The starting design is an antibody Fv set against a helix-turn-helix domain-containing protein from Actinomycetes.

Target: VFGPLQMLSEYERTALLETVGDLVAYGGTIANIAERTHRHRNTVRRRLRDFTTLTGLDVTSTSDLAVTALALTVEQRRSHSG

Starting design: VH: QVQLQESGPGLVAPSQSLSITCTVSGFSLSYDWVNWVRQPPGKGLEWLGMITYSGNPAYNSALKSRLSISKDNSKSQVFLKMNSLHTDDTARYYCARDGDKGFDYWGQGTTLTVSS VL: DIVLTQSPASLSASVGETVTITCRASGNVGWVLAWYQQKQGKSPQLLVYSTDDLADGVPSRFSGSGSGTQYSLKINSLQPEDFGSYYCQHQRKLPPTFGGGTKLEIK

This is the structural model for those sequences.
Amino acid sequence: VFGPLQMLSEYERTALLETVGDLVAYGGTIANIAERTHRHRNTVRRRLRDFTTLTGLDVTSTSDLAVTALALTVEQRRSHSG
Amino acid sequence: QVQLQESGPGLVAPSQSLSITCTVSGFSLSYDWVNWVRQPPGKGLEWLGMITYSGNPAYNSALKSRLSISKDNSKSQVFLKMNSLHTDDTARYYCARDGDKGFDYWGQGTTLTVSS
Amino acid sequence: DIVLTQSPASLSASVGETVTITCRASGNVGWVLAWYQQKQGKSPQLLVYSTDDLADGVPSRFSGSGSGTQYSLKINSLQPEDFGSYYCQHQRKLPPTFGGGTKLEIK
Repeated sequence: VFGPLQMLSEYERTALLETVGDLVAYGGTIANIAERTHRHRNTVRRRLRDFTTLTGLDVTSTSDLAVTALALTVEQRRSHSG
Repeated sequence: QVQLQESGPGLVAPSQSLSITCTVSGFSLSYDWVNWVRQPPGKGLEWLGMITYSGNPAYNSALKSRLSISKDNSKSQVFLKMNSLHTDDTARYYCARDGDKGFDYWGQGTTLTVSS
Repeated sequence: DIVLTQSPASLSASVGETVTITCRASGNVGWVLAWYQQKQGKSPQLLVYSTDDLADGVPSRFSGSGSGTQYSLKINSLQPEDFGSYYCQHQRKLPPTFGGGTKLEIK
């Protein structure tokens, strides 16, 4: 699901997934996420746009949000293996 | 101030290759994507491909076998190469910055004519 | 690939009139829809991004709207400098395709 993000460096991919994860965890608007995370709304918008364009997942869609949430859970389990 | 400028050969024979350089200033290629778009005379806009800020390209699937996009951050340049040219490749070729507001800055474009 | 269909393909209107150009998508685009203006012999210029946000320096007589698969660009009180071609574009996924364009002629 996140395979297309291989077009980015690991650091860039981590930044995108952090912001997407904030949306999954807290919900709300771009402005709300920006305020909660102390980031400029343009940074949040850019990260969500980049995620959407590269993966084809629209996190404002219920079905794509569900796919995204599951994929983040799998990613977290991989980071704990070892 | 943000600027992009394309430079290319102008006239090329069929079956040969095209190389166009996009020189940018006022922004860093480490922070923004750059897209290539062409426009045949009297026709609409056709997306050709892009390169991410980390240097990985994506291409229009119909043209993918003939396209190569790369960049050199230290020279502030993005490169478009296209092989096996046809007369149908005659168009104006643009590079555009893809920032946080879409394709917000475009070059003037450079005209390519493919003719025997 | 998402195909964007613009209508009308061409349009004539007088200075001072209000016009609306539509863009229909073959699949859900969501919020990532932009509009560009291209004057004869010039490069495209961004007018609207994120469906309804005006780019810097764009007059408030331009407005974008829409959701899902239906989008519009509205130009209030047309000025002589507004003639040219208008294109919608999505960035919902790769490839970020353009609509076929709408040519606006001022009577």

H: marks the heavy chain and L: the light chain, each numbered sequentially; residues without a prefix are the target's. All structures and binding effects here are computed, and however plausible, none has been measured.

The Fv sits across a helical stretch of the target. H:D32 forms a salt bridge with R46 and H:D98 with R49, while H:W33 rests on D50, T53 and L54. CDR-H2 covers M7, L8 and E12. L:W31 lies against R45, L48, R49 and T60, and CDR-L3 reaches from R49 to D64. Each round edits the template, meaning the best design so far.

## Round 1

Q: What's the verdict on H:Y53->T with H:D98->L?

A: Favourable: predicted binding improves, and both edits enter the template. In CDR-H2, tyrosine covered L8 and E12 and hydrogen-bonded to D50; threonine bonds to E12 instead. H:W33 now reaches L8 and E12, perhaps using the freed space. In CDR-H3, leucine trades the R49 salt bridge for packing, which arginine's long hydrocarbon stem allows. Either edit could account for the gain.

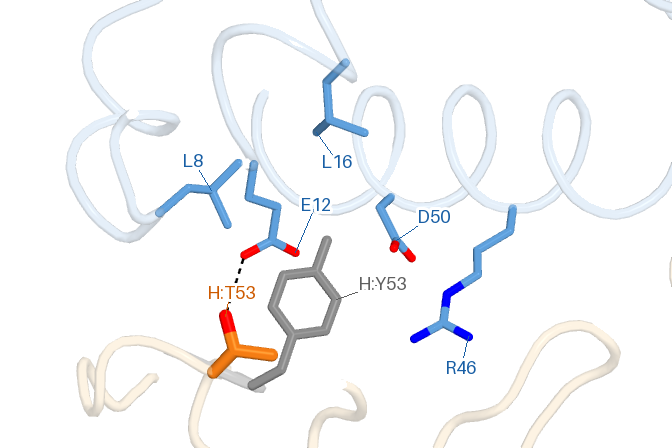
H:Y53->T near L8, E12 and D50, with the old side chain gray, the new one orange and target residues blue. These views use one predicted model apiece and draw its polar contacts as dashes; only those that persist from model to model count as bonds in the text.

## Round 2

Q: Do H:T52->P and H:L98->I leave affinity intact?

A: No, predicted affinity drops. Proline still touches M7 but lacks threonine's hydroxyl, and the hydrogen bond to M7's backbone disappears, as does H:N56's. Isoleucine still lies against R49, so the disturbed CDR-H2 seems the likelier cause.

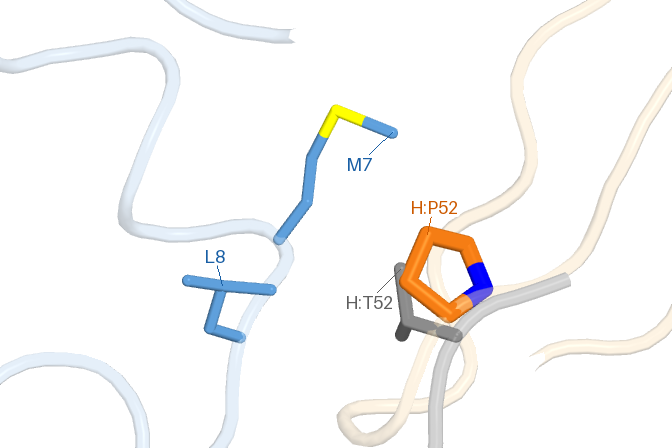
H:T52->P beside M7 and L8.

## Round 3

Q: With L:R92->K and L:K93->Y, is binding stronger or weaker?

A: Weaker, in the model. Arginine held G56's backbone and paired with D64; lysine pairs with D58 and turns to T52 and T53. Tyrosine adds packing on T52 and G56, but L:W31 loses L48 and T60. The new contacts apparently fail to replace the old.

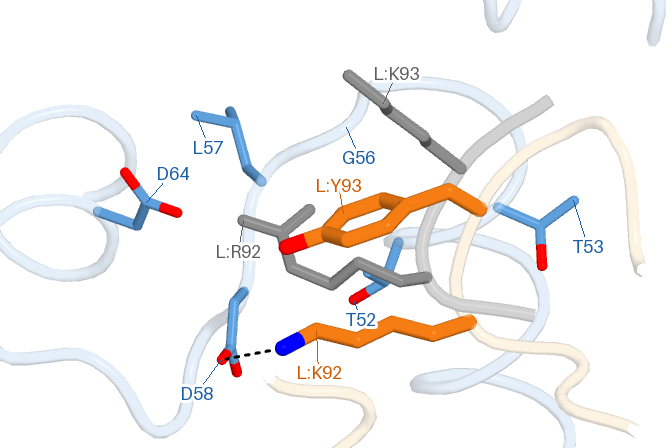
L:R92->K and L:K93->Y near T52, G56, D58 and D64.

## Round 4

Q: What would you anticipate from H:A58->M with L:Y49->N?

A: A steep predicted decline. The CDR-H2 alanine only grazed M7, and the framework tyrosine only grazed N42. The variant cannot be placed reliably, and such faint contacts don't explain why.

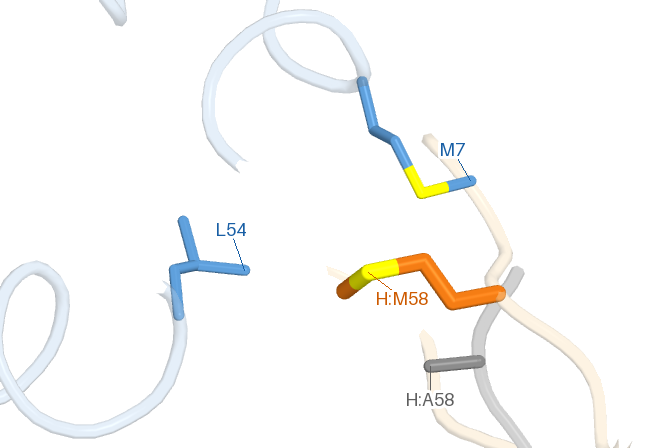
H:A58->M near M7 and L54.

## Round 5

Q: Suppose we introduce L:Y49->L and L:L94->M. What happens to binding?

A: Predicted binding decreases sharply, again without a dependable pose. L:L94 lay against T53 and bonded to it backbone to backbone. Flexible methionine may fit less well, though losing the framework tyrosine could matter as much.

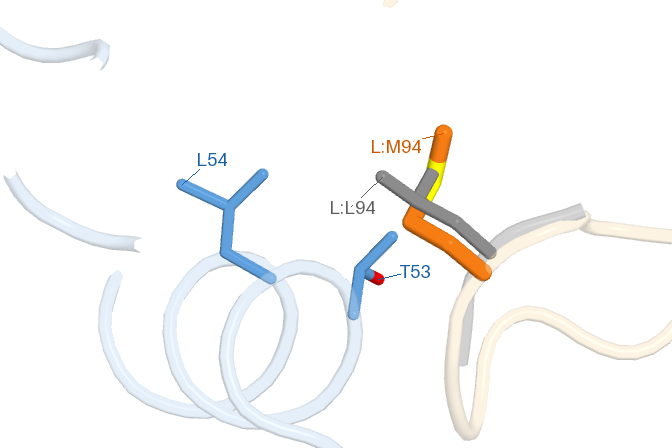
L:L94->M near T53 and L54, laid onto the template's pose.

## Round 6

Q: How do H:S54->A and H:K101->L fare?

A: Favourably: modelled binding improves, and both edits join the template. Alanine gives up serine's hydrogen bond to M7's backbone but nestles against L8 as well as S9. In CDR-H3, leucine only skims N42, R45 and R49, so removing a positive charge near these arginines may be what helps. The two effects cannot be separated.

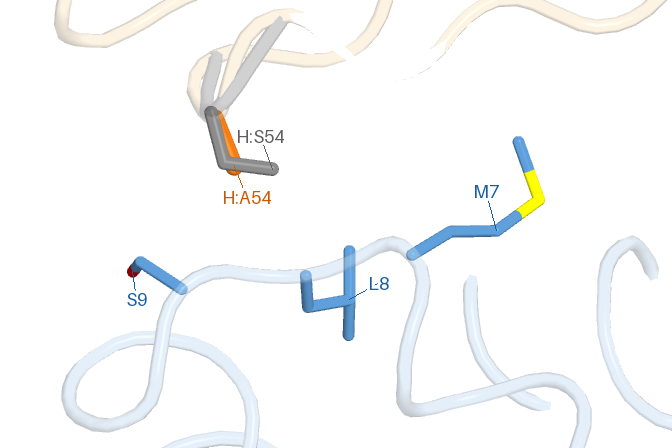
H:S54->A beside M7, L8 and S9.

## Round 7

Q: Does affinity survive H:A54->W with L:Q91->S?

A: No, predicted affinity plunges, and no trustworthy pose emerges. Tryptophan may be too bulky for alanine's place against L8 and S9. Serine also shortens a glutamine that leaned on R49.

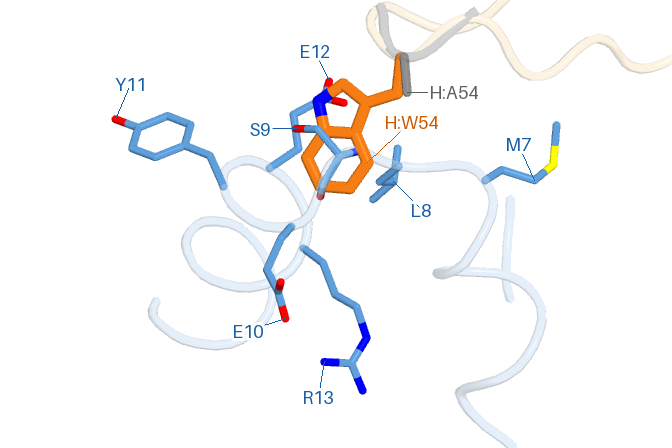
H:A54->W amid target residues M7 to R13, laid onto the template's pose.

## Round 8

Q: Stronger or weaker with H:D32->L and L:Y49->K?

A: Much weaker, by prediction. Leucine cannot keep CDR-H1's salt bridge to R46, and H:Y31's backbone bond to R46 goes too. L:Y49 rests on R45 in the current template; lysine brings a like charge and finds no lasting contact.

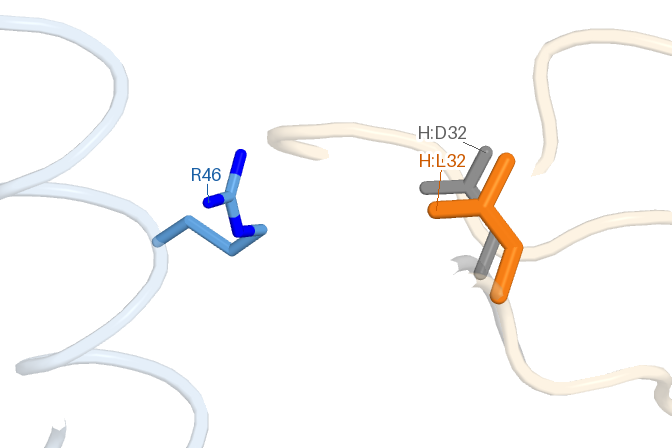
H:D32->L near R46.

## Round 9

Q: What would you expect from H:D32->I with H:M50->I?

A: A decline in computed binding. Neither isoleucine holds on to the target. The CDR-H2 methionine merely brushed M7 and L54, so the likelier cost is again the loss of R46 by both H:D32 and H:Y31.

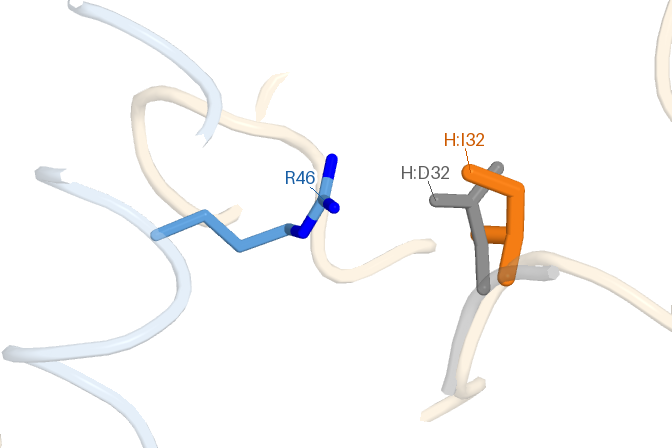
H:D32->I near R46.

## Round 10

Q: Now take H:L98->Y with L:L94->F. What happens to binding?

A: It decreases greatly in the prediction. Tyrosine keeps the packing on R49 and adds a hydrogen bond. Phenylalanine touches T53 and L54 but loses the backbone bond to T53. The larger rings may displace their loops.

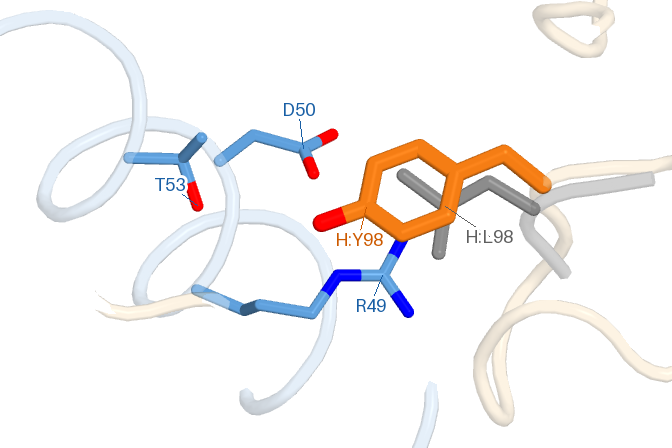
H:L98->Y near R49, D50 and T53.

## Round 11

Q: What's the verdict on H:L98->F with H:G99->S?

A: Unfavourable, with far weaker predicted binding. Phenylalanine still lies on R49, and serine keeps glycine's backbone bond to it. The contacts don't explain the drop; CDR-H3 may be crowded or need glycine's flexibility.

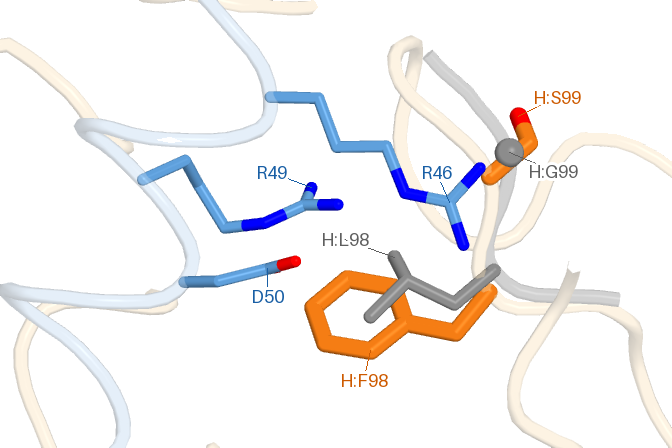
H:L98->F and H:G99->S near R46, R49 and D50.

## Round 12

Q: Do H:L98->E and L:Y49->H preserve affinity?

A: No, modelled affinity falls heavily. Glutamate both packs and forms a salt bridge with R49, but histidine hardly reaches R45. Packing on L8, E12 and N42 is lost elsewhere. A new charge pair is apparently not enough.

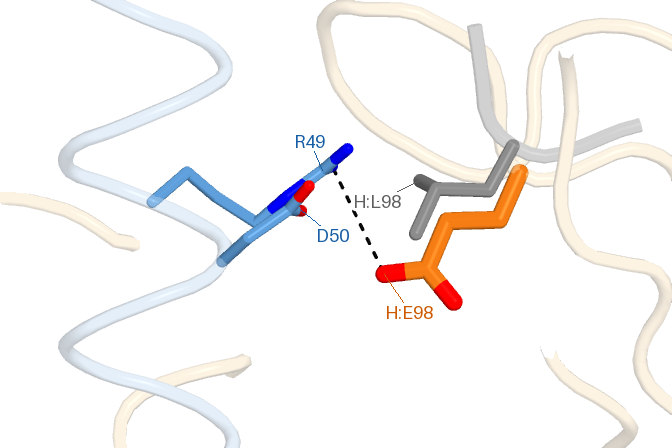
H:L98->E near R49 and D50.

## Round 13

Q: Pick the word for binding with H:D32->N and H:D100->I: stronger or weaker?

A: Weaker, by a wide predicted margin. Both aspartates formed salt bridges with R46. Asparagine scarcely touches it, and H:Y31 lets go as well. Isoleucine keeps the N42 packing and backbone bond to R49, which points to the missing charges.

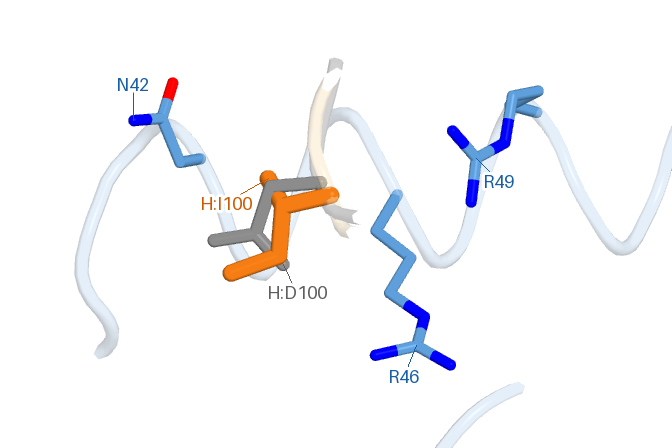
H:D100->I near N42, R46 and R49.

## Round 14

Q: If you tried H:D100->Y with L:L94->F, what would you anticipate?

A: A large computed decline, with the pose left uncertain. Tyrosine removes a charge partner for R46, and phenylalanine cost the backbone bond to T53 in round 10. Either may contribute.

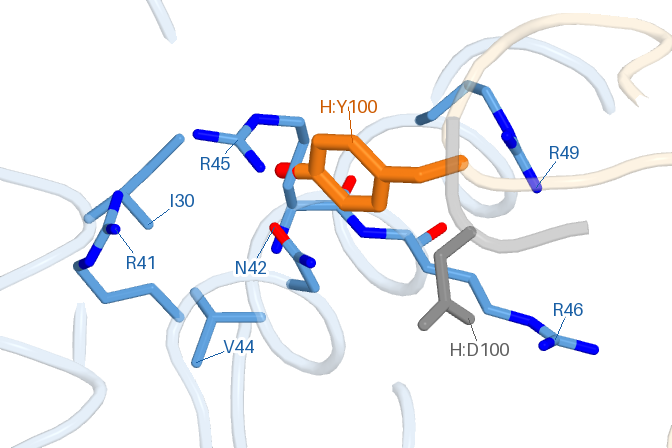
H:D100->Y near N42, R45, R46 and R49, laid onto the template's pose.

## Round 15

Q: Say we introduce H:G99->E and H:D100->R. What does binding do?

A: It is predicted to decrease severely, and no convincing pose is found. Both original residues bonded to R49 through their backbones. Glutamate may strain the loop, and arginine probably repels R46, which aspartate attracted.

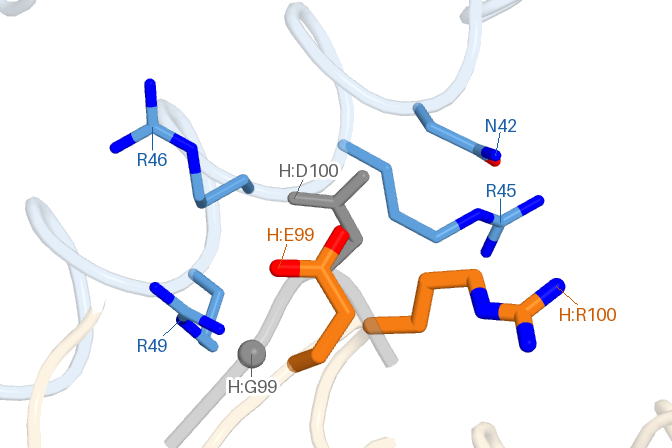
H:G99->E and H:D100->R near N42, R45, R46 and R49.

## Round 16

Q: What's the verdict on L:Y49->V with L:K93->P?

A: Very unfavourable for predicted binding, and the placement is unreliable. Valine removes the ring that rested on R45. Lysine hardly touched T52, T53 or G56, but proline could distort the backbone between L:R92 and L:L94.

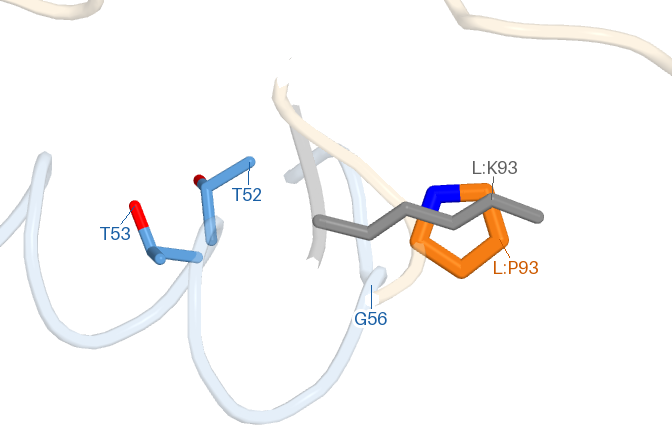
L:K93->P near T52, T53 and G56.

## Round 17

Q: Is affinity intact after H:L98->D with L:K93->E?

A: No, computed affinity drops a long way. Aspartate restores the original salt bridge with R49, yet H:D100 and L:V32 lose their hold on that arginine. Glutamate stays as peripheral as lysine. This fits a preference for leucine, though the charge reversal in CDR-L3 could also be responsible.

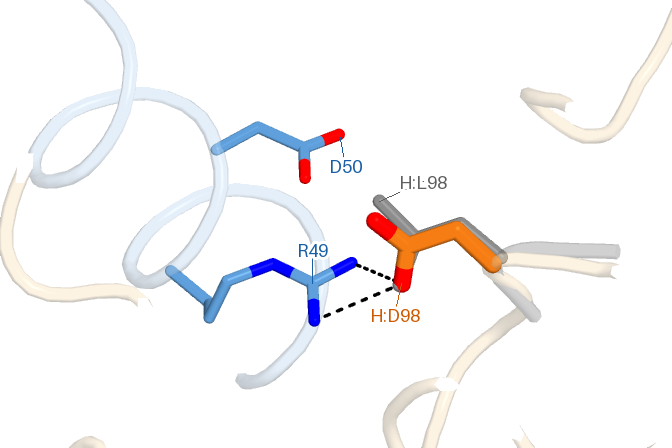
H:L98->D near R49 and D50.

## Round 18

Q: With H:A54->T and H:L101->Y, is binding stronger or weaker?

A: Far weaker, as modelled. Threonine bonds to M7's backbone, as serine did, but leaves L8. Tyrosine gains packing and a hydrogen bond at N42. These contacts don't readily explain so large a fall, though the extra bulk may fit poorly.

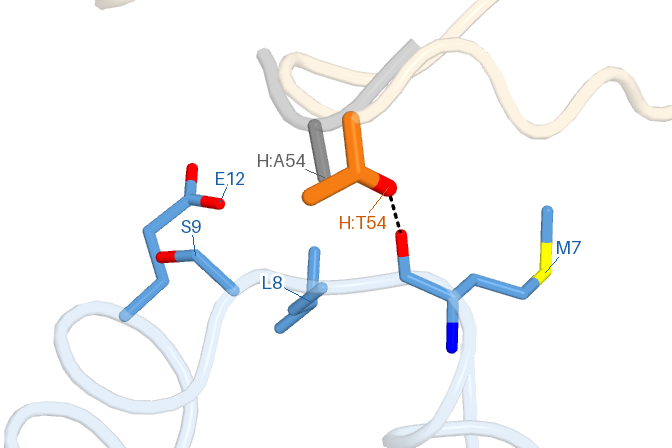
H:A54->T near M7, L8, S9 and E12.

## What the target wants

The best design is the template from round 6, carrying H:Y53->T, H:S54->A, H:D98->L and H:K101->L. It has a confidently modelled interface and far better predicted binding than the start.

Final design: VH: QVQLQESGPGLVAPSQSLSITCTVSGFSLSYDWVNWVRQPPGKGLEWLGMITTAGNPAYNSALKSRLSISKDNSKSQVFLKMNSLHTDDTARYYCARLGDLGFDYWGQGTTLTVSS VL: DIVLTQSPASLSASVGETVTITCRASGNVGWVLAWYQQKQGKSPQLLVYSTDDLADGVPSRFSGSGSGTQYSLKINSLQPEDFGSYYCQHQRKLPPTFGGGTKLEIK

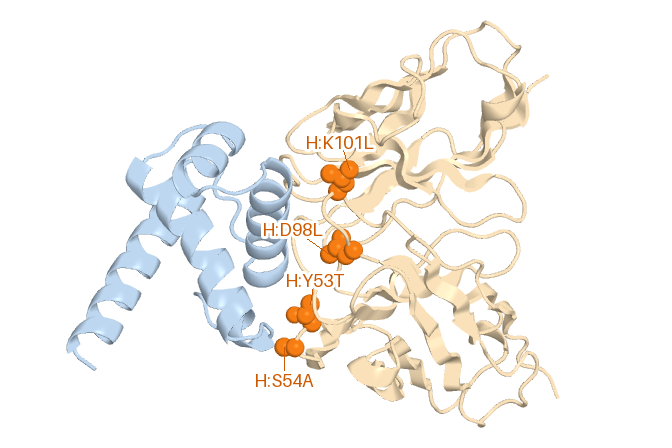
The final complex, with the target pale blue, the binder pale orange and changed side chains as orange spheres.

Edits always came in pairs, so single-position preferences remain inferences. The predictions favour treating the target's arginines differently. R46 suits negative charges at H:D32 and H:D100. R49 suits leucine at H:L98, packing from L:W31, L:V32 and L:Q91, and backbone bonds from H:G99 and H:D100. R45 suits the rings of L:W31 and L:Y49.

From M7 to E12, the predictions favour small side chains beside H:W33: hydroxyls at H:T52 and H:T53, and a methyl at H:A54. At the other edge, they favour L:R92 reaching G56 and D64, and L:L94 holding T53.

They disfavour removing R46's acidic partners, replacing L:Y49, putting proline at H:T52 or L:K93, and enlarging H:A54, H:G99 or the leucines at H:L98, H:L101 and L:L94. An extra hydrogen bond or salt bridge is no guarantee of better predicted binding.